# An antibody Fv against a DUF1330 domain-containing protein from Alteromonadales

The surface covered by the antibody Fv comprised a short loop near the target's N terminus, the helix following it, and a helical stretch much later in the chain. Its hydrophobic side chains lay among polar and charged ones.

Target sequence: MIQIIALLYAGINGVEGLRAFESQVIPILREYNGTLISASYNANEPAGEPDEIHVIQFPSVESFEAYKNDDRIVNLSALKAKMIRKMDIYITTAFLQY

Starting Fv: VH: EVQLEQSGAELMKPGASVKISCKATGYDFTQYDIEWIKQRPGHSLEWIGEIDSDKGTTYYNEKVKGKVTFTADASSNTAYMQLSSLTSEDSAVYYCARGFITGGYWGQGTTLTVSS VL: DIELTQSPATLSVTPGDSVSLSCRASQSVLQFLHWYQQKSHESPRLLIKYATESVSGIPSRFSGSGSGTDFTLSINSVETEDFGVYFCQQLAQLPYTFGGGTKLDIK

Modelled complex:
Amino acid sequence: MIQIIALLYAGINGVEGLRAFESQVIPILREYNGTLISASYNANEPAGEPDEIHVIQFPSVESFEAYKNDDRIVNLSALKAKMIRKMDIYITTAFLQY
Amino acid sequence: EVQLEQSGAELMKPGASVKISCKATGYDFTQYDIEWIKQRPGHSLEWIGEIDSDKGTTYYNEKVKGKVTFTADASSNTAYMQLSSLTSEDSAVYYCARGFITGGYWGQGTTLTVSS
Amino acid sequence: DIELTQSPATLSVTPGDSVSLSCRASQSVLQFLHWYQQKSHESPRLLIKYATESVSGIPSRFSGSGSGTDFTLSINSVETEDFGVYFCQQLAQLPYTFGGGTKLDIK
């Protein structure tokens, strides 16, 4: 079980474009046993920070790679590049409880 | 209110060049793509390409390679499309539109007639 | 390039009829598909975005359905103002492409 932390930065067309793209690809997660745990943002819009932060859970790195290689997603790569200026990905494999 | 106002109709001779303008008002011009679309009489809509109004980055449909050039001037909130080496096949109505991802805002169209 | 095939090419109806217009994509576009209305000598007007999403200012008699390759625009109880040409547009891949259109005529 792993978690993916994605920091998403909107491209041109702003957050509306980012959300339009994500709304189409996020439902595909469940076909790879992925789950969107949260999607959140700072409504105060501080400069230099991501427009959205997603926490996604997969059974394994292999499941995440399979999701990324789905033809429906691969065929959107040019659109993704224009709608999402930057996406920083962090993979976590161990969980703490405080 | 978002508005895209295009320059007026053009009557041109074969071999000439023409520049069509698209002035945006009612929104931050640099936040959205400008799309360009061609419609010949009796034909469907054909996407010509787009320009990132902030960076000036362009994408052209391969079907128009060498025919069109896009520019954008953020200081005047205006996008331009230049068509070169005009032929009768370039006779059409040309539209600009704000980025299709956010949808919904088209210019009024510019009629280009290329006639000998 | 993704080809969009619209059917029928022409549809003749009486005001008050309900109609369905079809758009089929050559490969999946998910729901990256818009519907437009174009009246004679006018620019296209967005009716439905992302296959099913309503657009502010568009009468509720217009609705869209579908995902993947098969899409439908439905007009419940056609009015005389609805006559014109209807286009679908895919936004999944560059170049963006439009269907050939369906002309809605008065019978």
């Amino acid at each position: 079980m792993i978690q993916i932390i994605a920091l998403l930065y909107a491209g041109i067309n702003g957050v509306e474009g980012l959300r339009a793209f994500e709304s189409q690809v996020i439902p595909i997660l469940r076909e790879y046993n992925g789950t969107l745990i949260s999607a959140s943002y700072n409504a105060n819009e501080p400069a230099g920070e991501p427009d959205e932060i997603h926490v996604i859970q997969f059974p394994s790195v292999e499941s995440f790679e399979a999701y990324k290689n789905d033809d429906r997603i691969v065929n959107l790569s040019a659109l993704k590049a224009k709608m999402i200026r930057k996406m920083d990905i962090y993979i976590t494999t161990a969980f703490l409880q405080y | 209110e978002v508005q895209l106002e295009q320059s007026g109709a053009e009557l041109m001779k074969p071999g000439a060049s023409v520049k069509i303008s698209c002035k945006a008002t009612g929104y931050d011009f640099t936040q959205y793509d400008i799309e360009w679309i061609k419609q010949r009489p009796g034909h469907s809509l054909e996407w010509i390409g787009e320009i990132d109004s902030d960076k000036g980055t362009t994408y052209y449909n391969e079907k128009v390679k060498g025919k069109v050039t896009f520019t954008a001037d953020a200081s005047s909130n205006t996008a331009y499309m230049q068509l070169s080496s005009l032929t009768s096949e370039d006779s059409a109505v040309y539209y600009c539109a704000r980025g299709f991802i956010t949808g919904g805002y088209w210019g009024q169209g510019t009629t280009l007639t290329v006639s000998s | 390039d993704i080809e969009l095939t619209q059917s029928p090419a022409t549809l003749s109806v009486t005001p008050g009829d309900s109609v369905s217009l079809s758009c089929r994509a050559s490969q999946s576009v998910l729901q990256f598909l818009h519907w437009y209305q174009q009246k004679s000598h006018e620019s296209p007007r967005l009716l439905i975005k992302y296959a099913t999403e309503s657009v502010s200012g568009i009468p509720s008699r217009f609705s869209g359905s579908g995902s993947g390759t098969d899409f439908t625009l439905s007009i419940n109880s056609v009015e005389t103002e609805d006559f014109g040409v209807y286009f679908c547009q895919q936004l999944a891949q560059l170049p963006y492409t439009f269907g050939g259109g369906t002309k809605l005529d008065i019978k």

All structures and binding effects described here were predicted by computation, and none was measured in the laboratory. Numbering runs sequentially along each chain. Binder residues are marked heavy or light, and unmarked residues belong to the target. Each variant was built on and compared with the template, the best design up to that point.

## Light CDR1 and the target helices

The replacement light F32L was predicted to stabilize the complex and gave the new template. The phenylalanine had lain against A20, F21, Q24, L76 and L79, whereas leucine kept only Q24 and L76. Meanwhile, heavy I101 reached A20 and heavy T102 reached N13, suggesting that the smaller side chain let heavy CDR3 settle against the target.

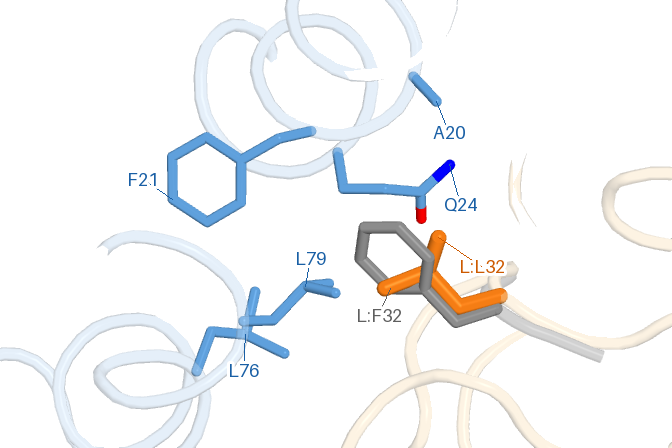
Light F32L near A20, F21, Q24, L76 and L79, with the old side chain gray, the new one orange and target residues blue. Only one of the repeated predictions is pictured each time, with dashes for its possible hydrogen bonds; the text follows the consensus of the predictions, so the two can differ.

## The target loop and its flanking helices

With heavy D33E, heavy T102V and light L33F, the modelled interaction grew stronger, and all three were carried forward. The longer glutamate kept the salt bridge to K82 and a hydrogen bond to N13, though not the backbone bond. Valine packed on N13 and E16 as threonine had, and light 33 made no steady target contact. Light Y96 gained a hydrogen bond to K82 and light L32 reached L79, but no single replacement could be credited.

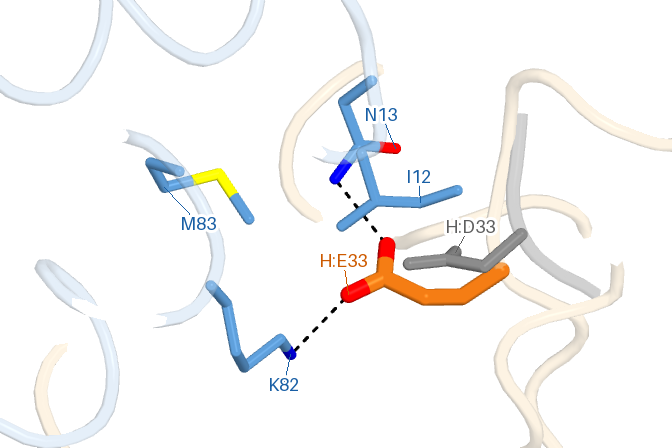
Heavy D33E near I12, N13 and K82.

Restoring the original residues through heavy E33D, heavy V102T and light L32F was predicted to destabilize the complex. The ring reached F21 again and aspartate regained the backbone bond to N13, while light Y96 lost K82. The retained light F33 was evidently not enough to preserve the gains.

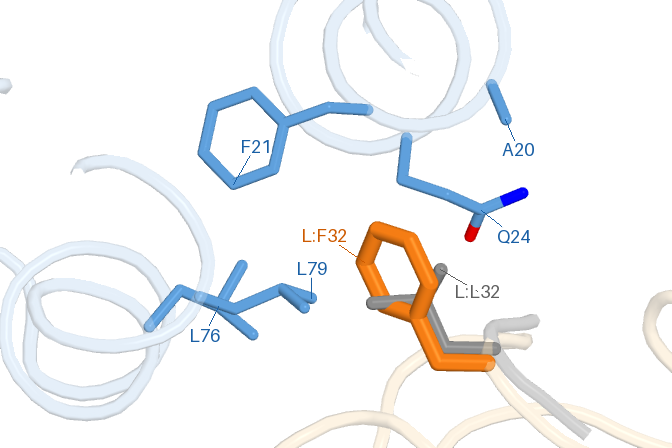
Light L32F near F21, Q24, L76 and L79.

Heavy E33I, heavy I34M and light L94A left the modelled interaction essentially unchanged, and the template stayed. Isoleucine packed on I12 and bonded to N13 through the backbone, but could not pair with K82. Neither of the other new residues contacted the target steadily. The salt bridge thus seemed dispensable here, perhaps offset by new packing of heavy I101 on N13 and A20.

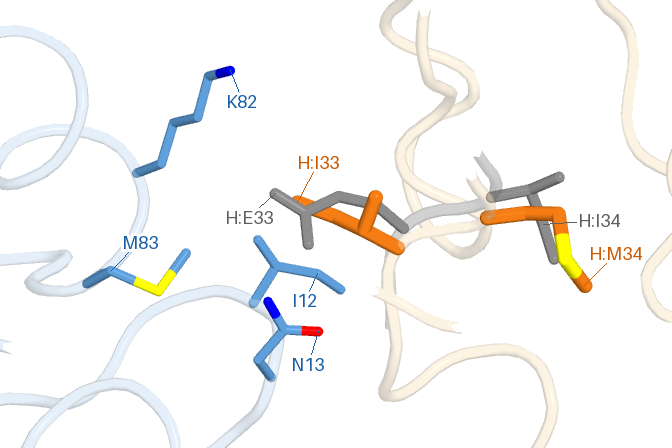
Heavy E33I and I34M near I12, N13 and K82.

The combination of heavy E50W, light L30N and light A92M was predicted to destabilize the complex greatly, and no reliable binding arrangement emerged. It removed another salt bridge to K82, made polar the side chain resting on Q24 and R72, and added bulk beside N75, L76 and L79. Any of these could have been responsible.

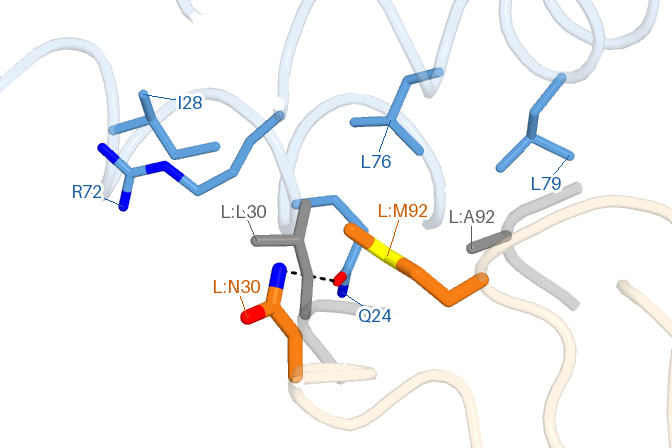
Light L30N and A92M near Q24, R72, L76 and L79.

## Heavy CDR1 and its surroundings

Heavy Q31K made no appreciable difference to predicted stability and was not kept. This position bonded to N13 from backbone to backbone, which lysine did as well as glutamine.

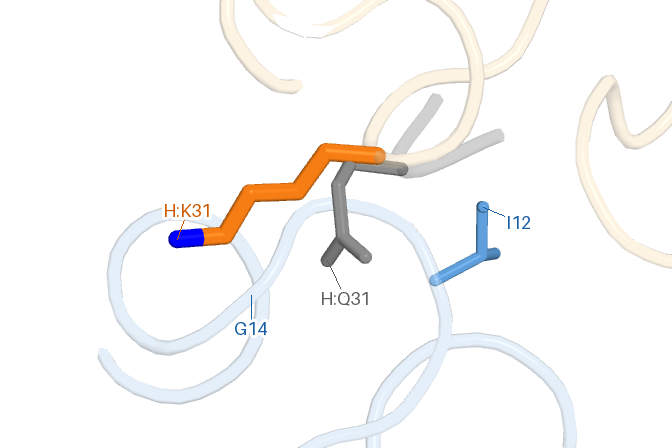
Heavy Q31K near I12 and G14.

The modelled interaction weakened with heavy Y32L, light L32F and light Y96K. Removing the tyrosines cost hydrogen bonds from heavy 32 to E16 and from light 96 to K82, and heavy Q31 lost its bond to N13. The phenylalanine spread onto F21 and M83, and heavy D52 paired with K82, but these gains apparently did not compensate.

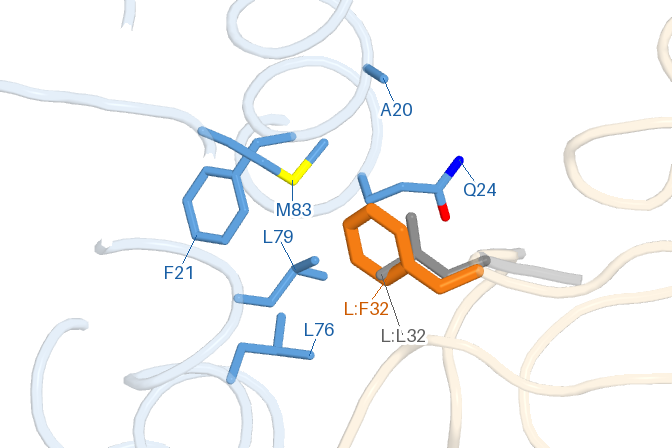
Light L32F near F21, Q24, L76, L79 and M83.

Heavy Q31L was predicted neither to stabilize nor to destabilize the complex, so glutamine stayed. The backbone bond to N13 again survived, although neighboring heavy Y32 lost its bond to E16.

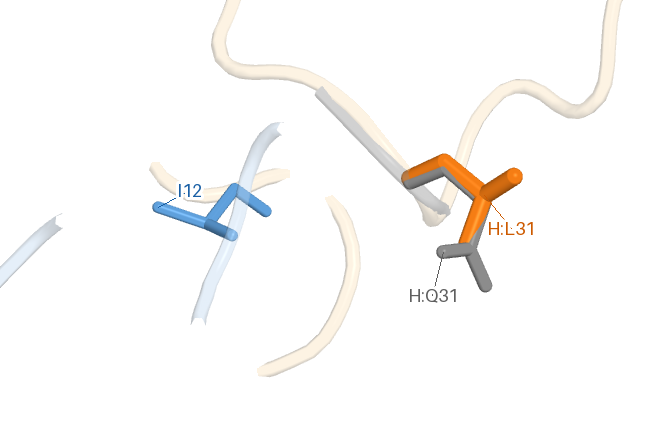
Heavy Q31L near I12.

## Heavy CDR3 and the target loop

Heavy F100L strengthened the modelled interaction and entered the template. Neither side chain touched the target steadily, yet heavy E33 gained packing and a backbone bond with N13, and light L30 reached L76. The effect was presumably indirect, perhaps through the way CDR3 sat within the Fv.

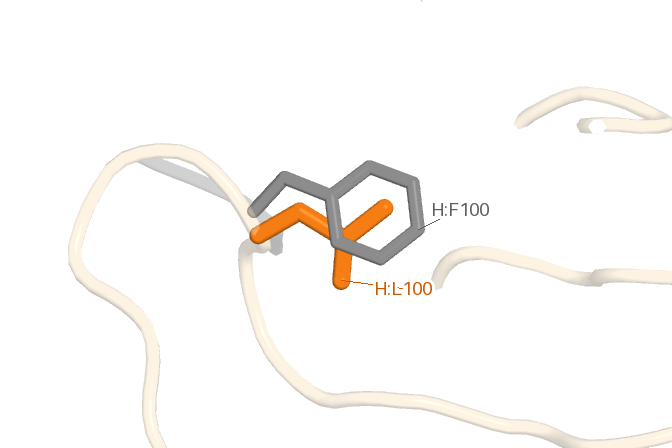
Heavy F100L, with no target residue close enough to be drawn.

Heavy E33Y was predicted to destabilize the complex severely. Tyrosine packed on I12 and K82 and kept the backbone bond to N13, but lost the other hydrogen bond and the salt bridge. Because the isoleucine variant had tolerated similar losses, albeit in an earlier template and with other replacements, the ring's bulk was a likelier cause than lost charge alone.

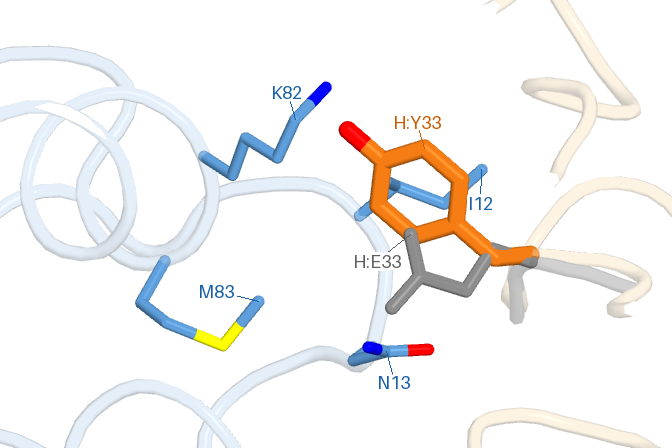
Heavy E33Y near I12, N13 and K82.

With heavy G99A, the modelled interaction held steady, and glycine was retained. Both residues only grazed N13. The added methyl group seemed to be accommodated, although heavy V102 drew away from N13 and light L30 from L76.

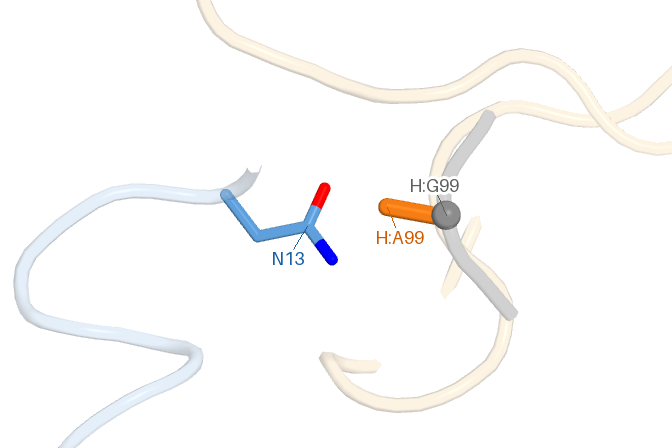
Heavy G99A near N13.

## Contacts across both chains

Together, heavy E33S, light L32F and light Y96W were predicted to destabilize the complex. Serine kept the hydrogen bonds to N13 but not the salt bridge, and tryptophan traded the hydrogen bond to K82 for packing on L79 and K82. The phenylalanine again reached F21, while light L30 lost Q24 and heavy Q31 lost N13. Heavy K55 also approached the like-charged R85. The individual contributions could not be separated.

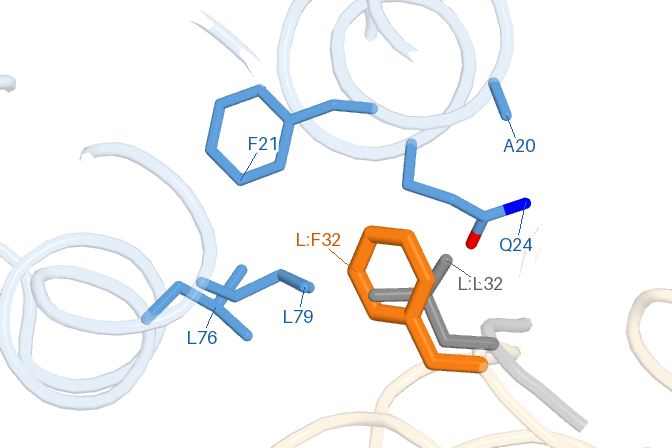
Light L32F near F21, Q24, L76 and L79.

Heavy Q31K, tried again on the updated template, left predicted stability about the same and was set aside. Its backbone bond to N13 persisted, and the loss of the bond from light Q93 to the N75 backbone carried no evident cost.

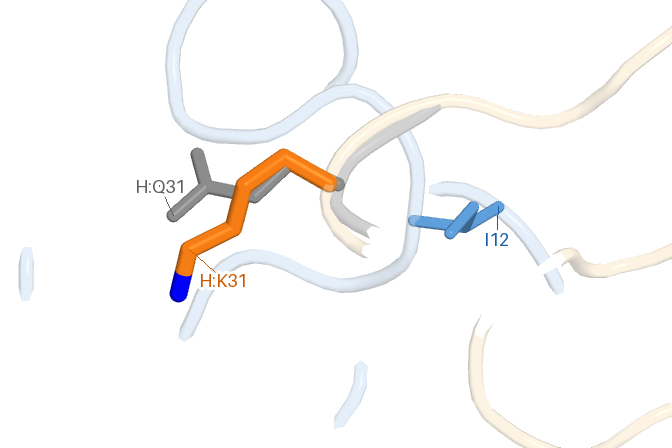
Heavy Q31K near I12.

The modelled interaction became much weaker with light L32Y, Y50A and L91P. The new tyrosine packed on F21 and bonded to its backbone, while alanine gave up the packing on A20. Proline, like leucine, only brushed L79, but may have constrained light CDR3. Light K49 gained a salt bridge to E16, whereas heavy E33 and heavy V102 each lost some contact with N13. A ring at light 32 again accompanied a poorer prediction, though the other replacements may have contributed.

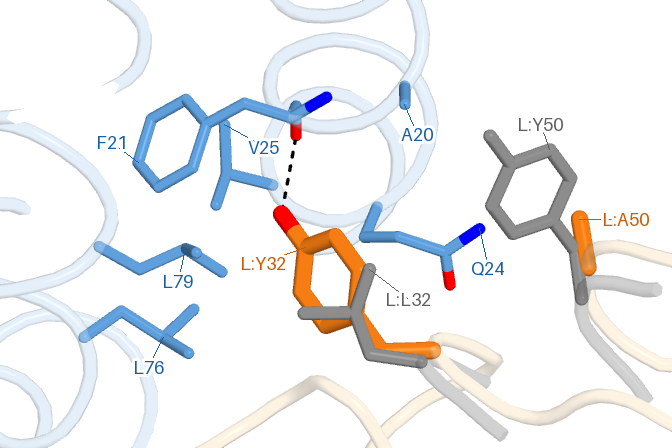
Light L32Y and Y50A near A20, F21, Q24, L76 and L79.

## The region around K82

Heavy I101V had little effect on the modelled interaction, and isoleucine remained. It had packed on L79 and M83, whereas the shorter valine only skimmed A20 and L79, suggesting that this packing contributed little.

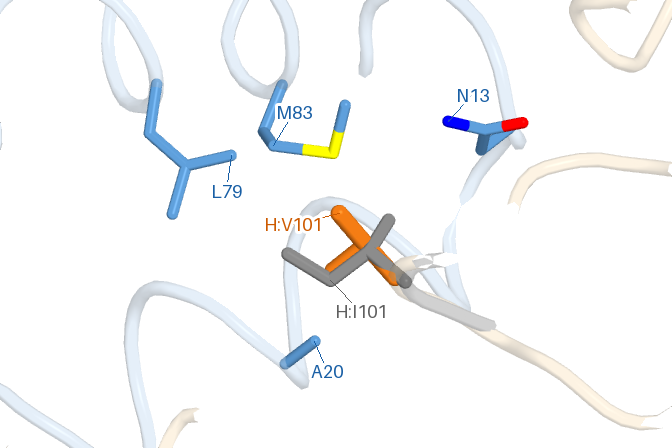
Heavy I101V near A20, L79 and M83.

Heavy D52Y was predicted to destabilize the complex markedly. Aspartate had rested on I12, and tyrosine touched K82 as well, but heavy E33 lost its packing on I12 and N13 and its backbone bond to N13. The ring probably crowded its neighbor away from the target loop.

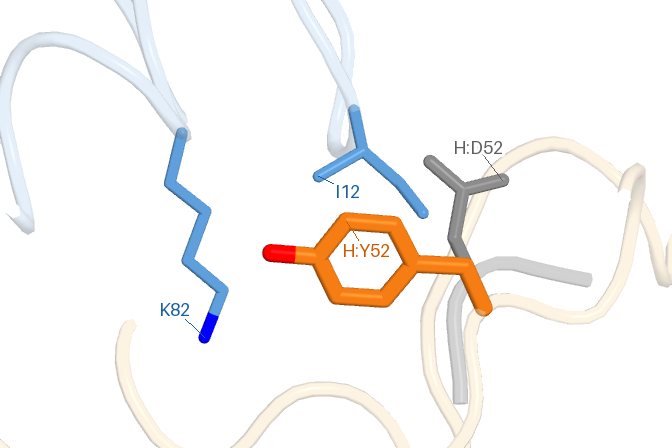
Heavy D52Y near I12 and K82.

## Light CDR1 and L76

Light L32V weakened the modelled interaction. Valine still met Q24 and L79 but fell short of L76. Since phenylalanine had also fared worse than leucine, the site appeared to suit a hydrophobic side chain of intermediate size.

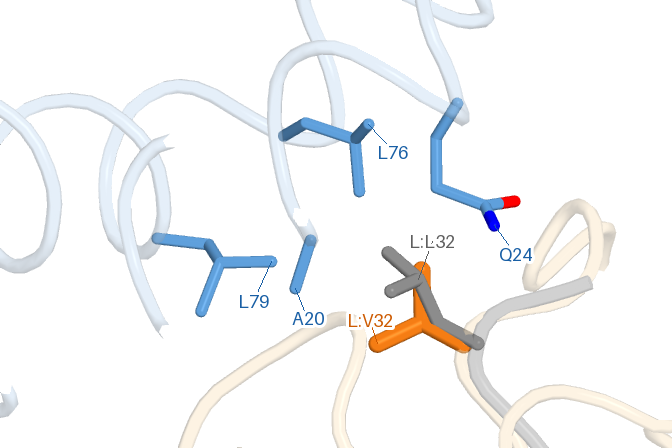
Light L32V near Q24, L76 and L79.

With light L30S, the modelled interaction became far weaker. Leucine had packed on Q24, R72 and L76, while the small, polar serine scarcely reached Q24. Light L32 also lost L76 and light Q93 lost N75, so the leucine probably braced the surrounding loops against the helices.

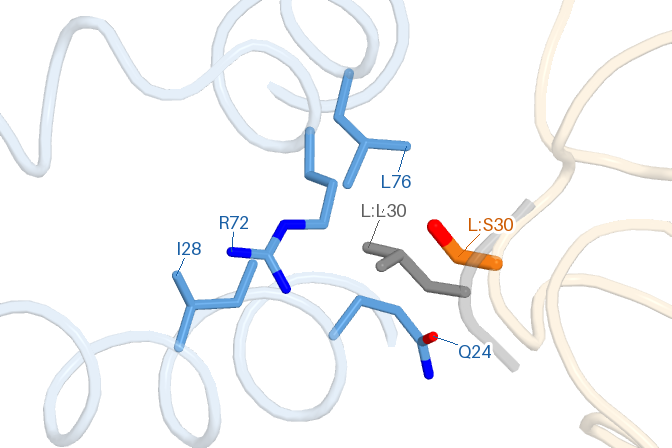
Light L30S near Q24, R72 and L76.

## What the predictions favored on this target

The best design was the heavy F100L variant, which also carried heavy D33E and T102V and light F32L and L33F. Its interface was modelled with confidence, and the complex was predicted to be far more stable than the starting one.

Final Fv: VH: EVQLEQSGAELMKPGASVKISCKATGYDFTQYEIEWIKQRPGHSLEWIGEIDSDKGTTYYNEKVKGKVTFTADASSNTAYMQLSSLTSEDSAVYYCARGLIVGGYWGQGTTLTVSS VL: DIELTQSPATLSVTPGDSVSLSCRASQSVLQLFHWYQQKSHESPRLLIKYATESVSGIPSRFSGSGSGTDFTLSINSVETEDFGVYFCQQLAQLPYTFGGGTKLDIK

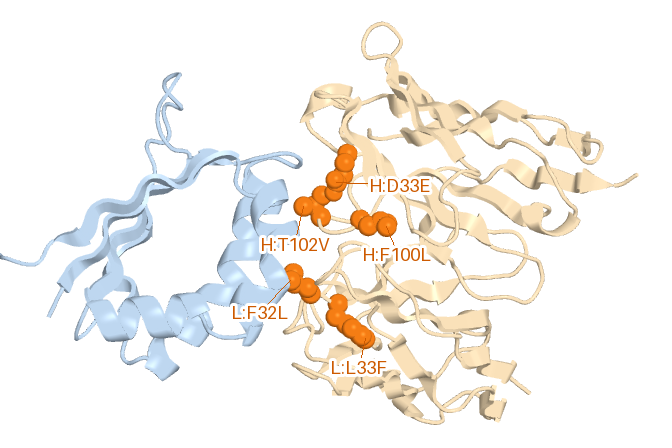
The final complex, with the target pale blue, the binder pale orange and side chains that differ from the start as orange spheres.

On the helical patch of Q24, R72, L76 and L79, the predictions favored leucine at both light 30 and light 32. At the target loop, they favored a close approach to N13 by heavy 31 to 33 and heavy V102. K82 was met by acidic heavy E33 and E50 and by the hydroxyl of light Y96, although none was shown individually to be essential. Leucine was preferred to phenylalanine at heavy 100, away from direct contact. Heavy 31 accepted varied side chains, and heavy 99 and 101 tolerated conservative replacements.

The changes to avoid, according to the predictions, were a bulky tyrosine at heavy 33 or 52, an aromatic ring or a shorter side chain at light 32, and a small polar residue at light 30.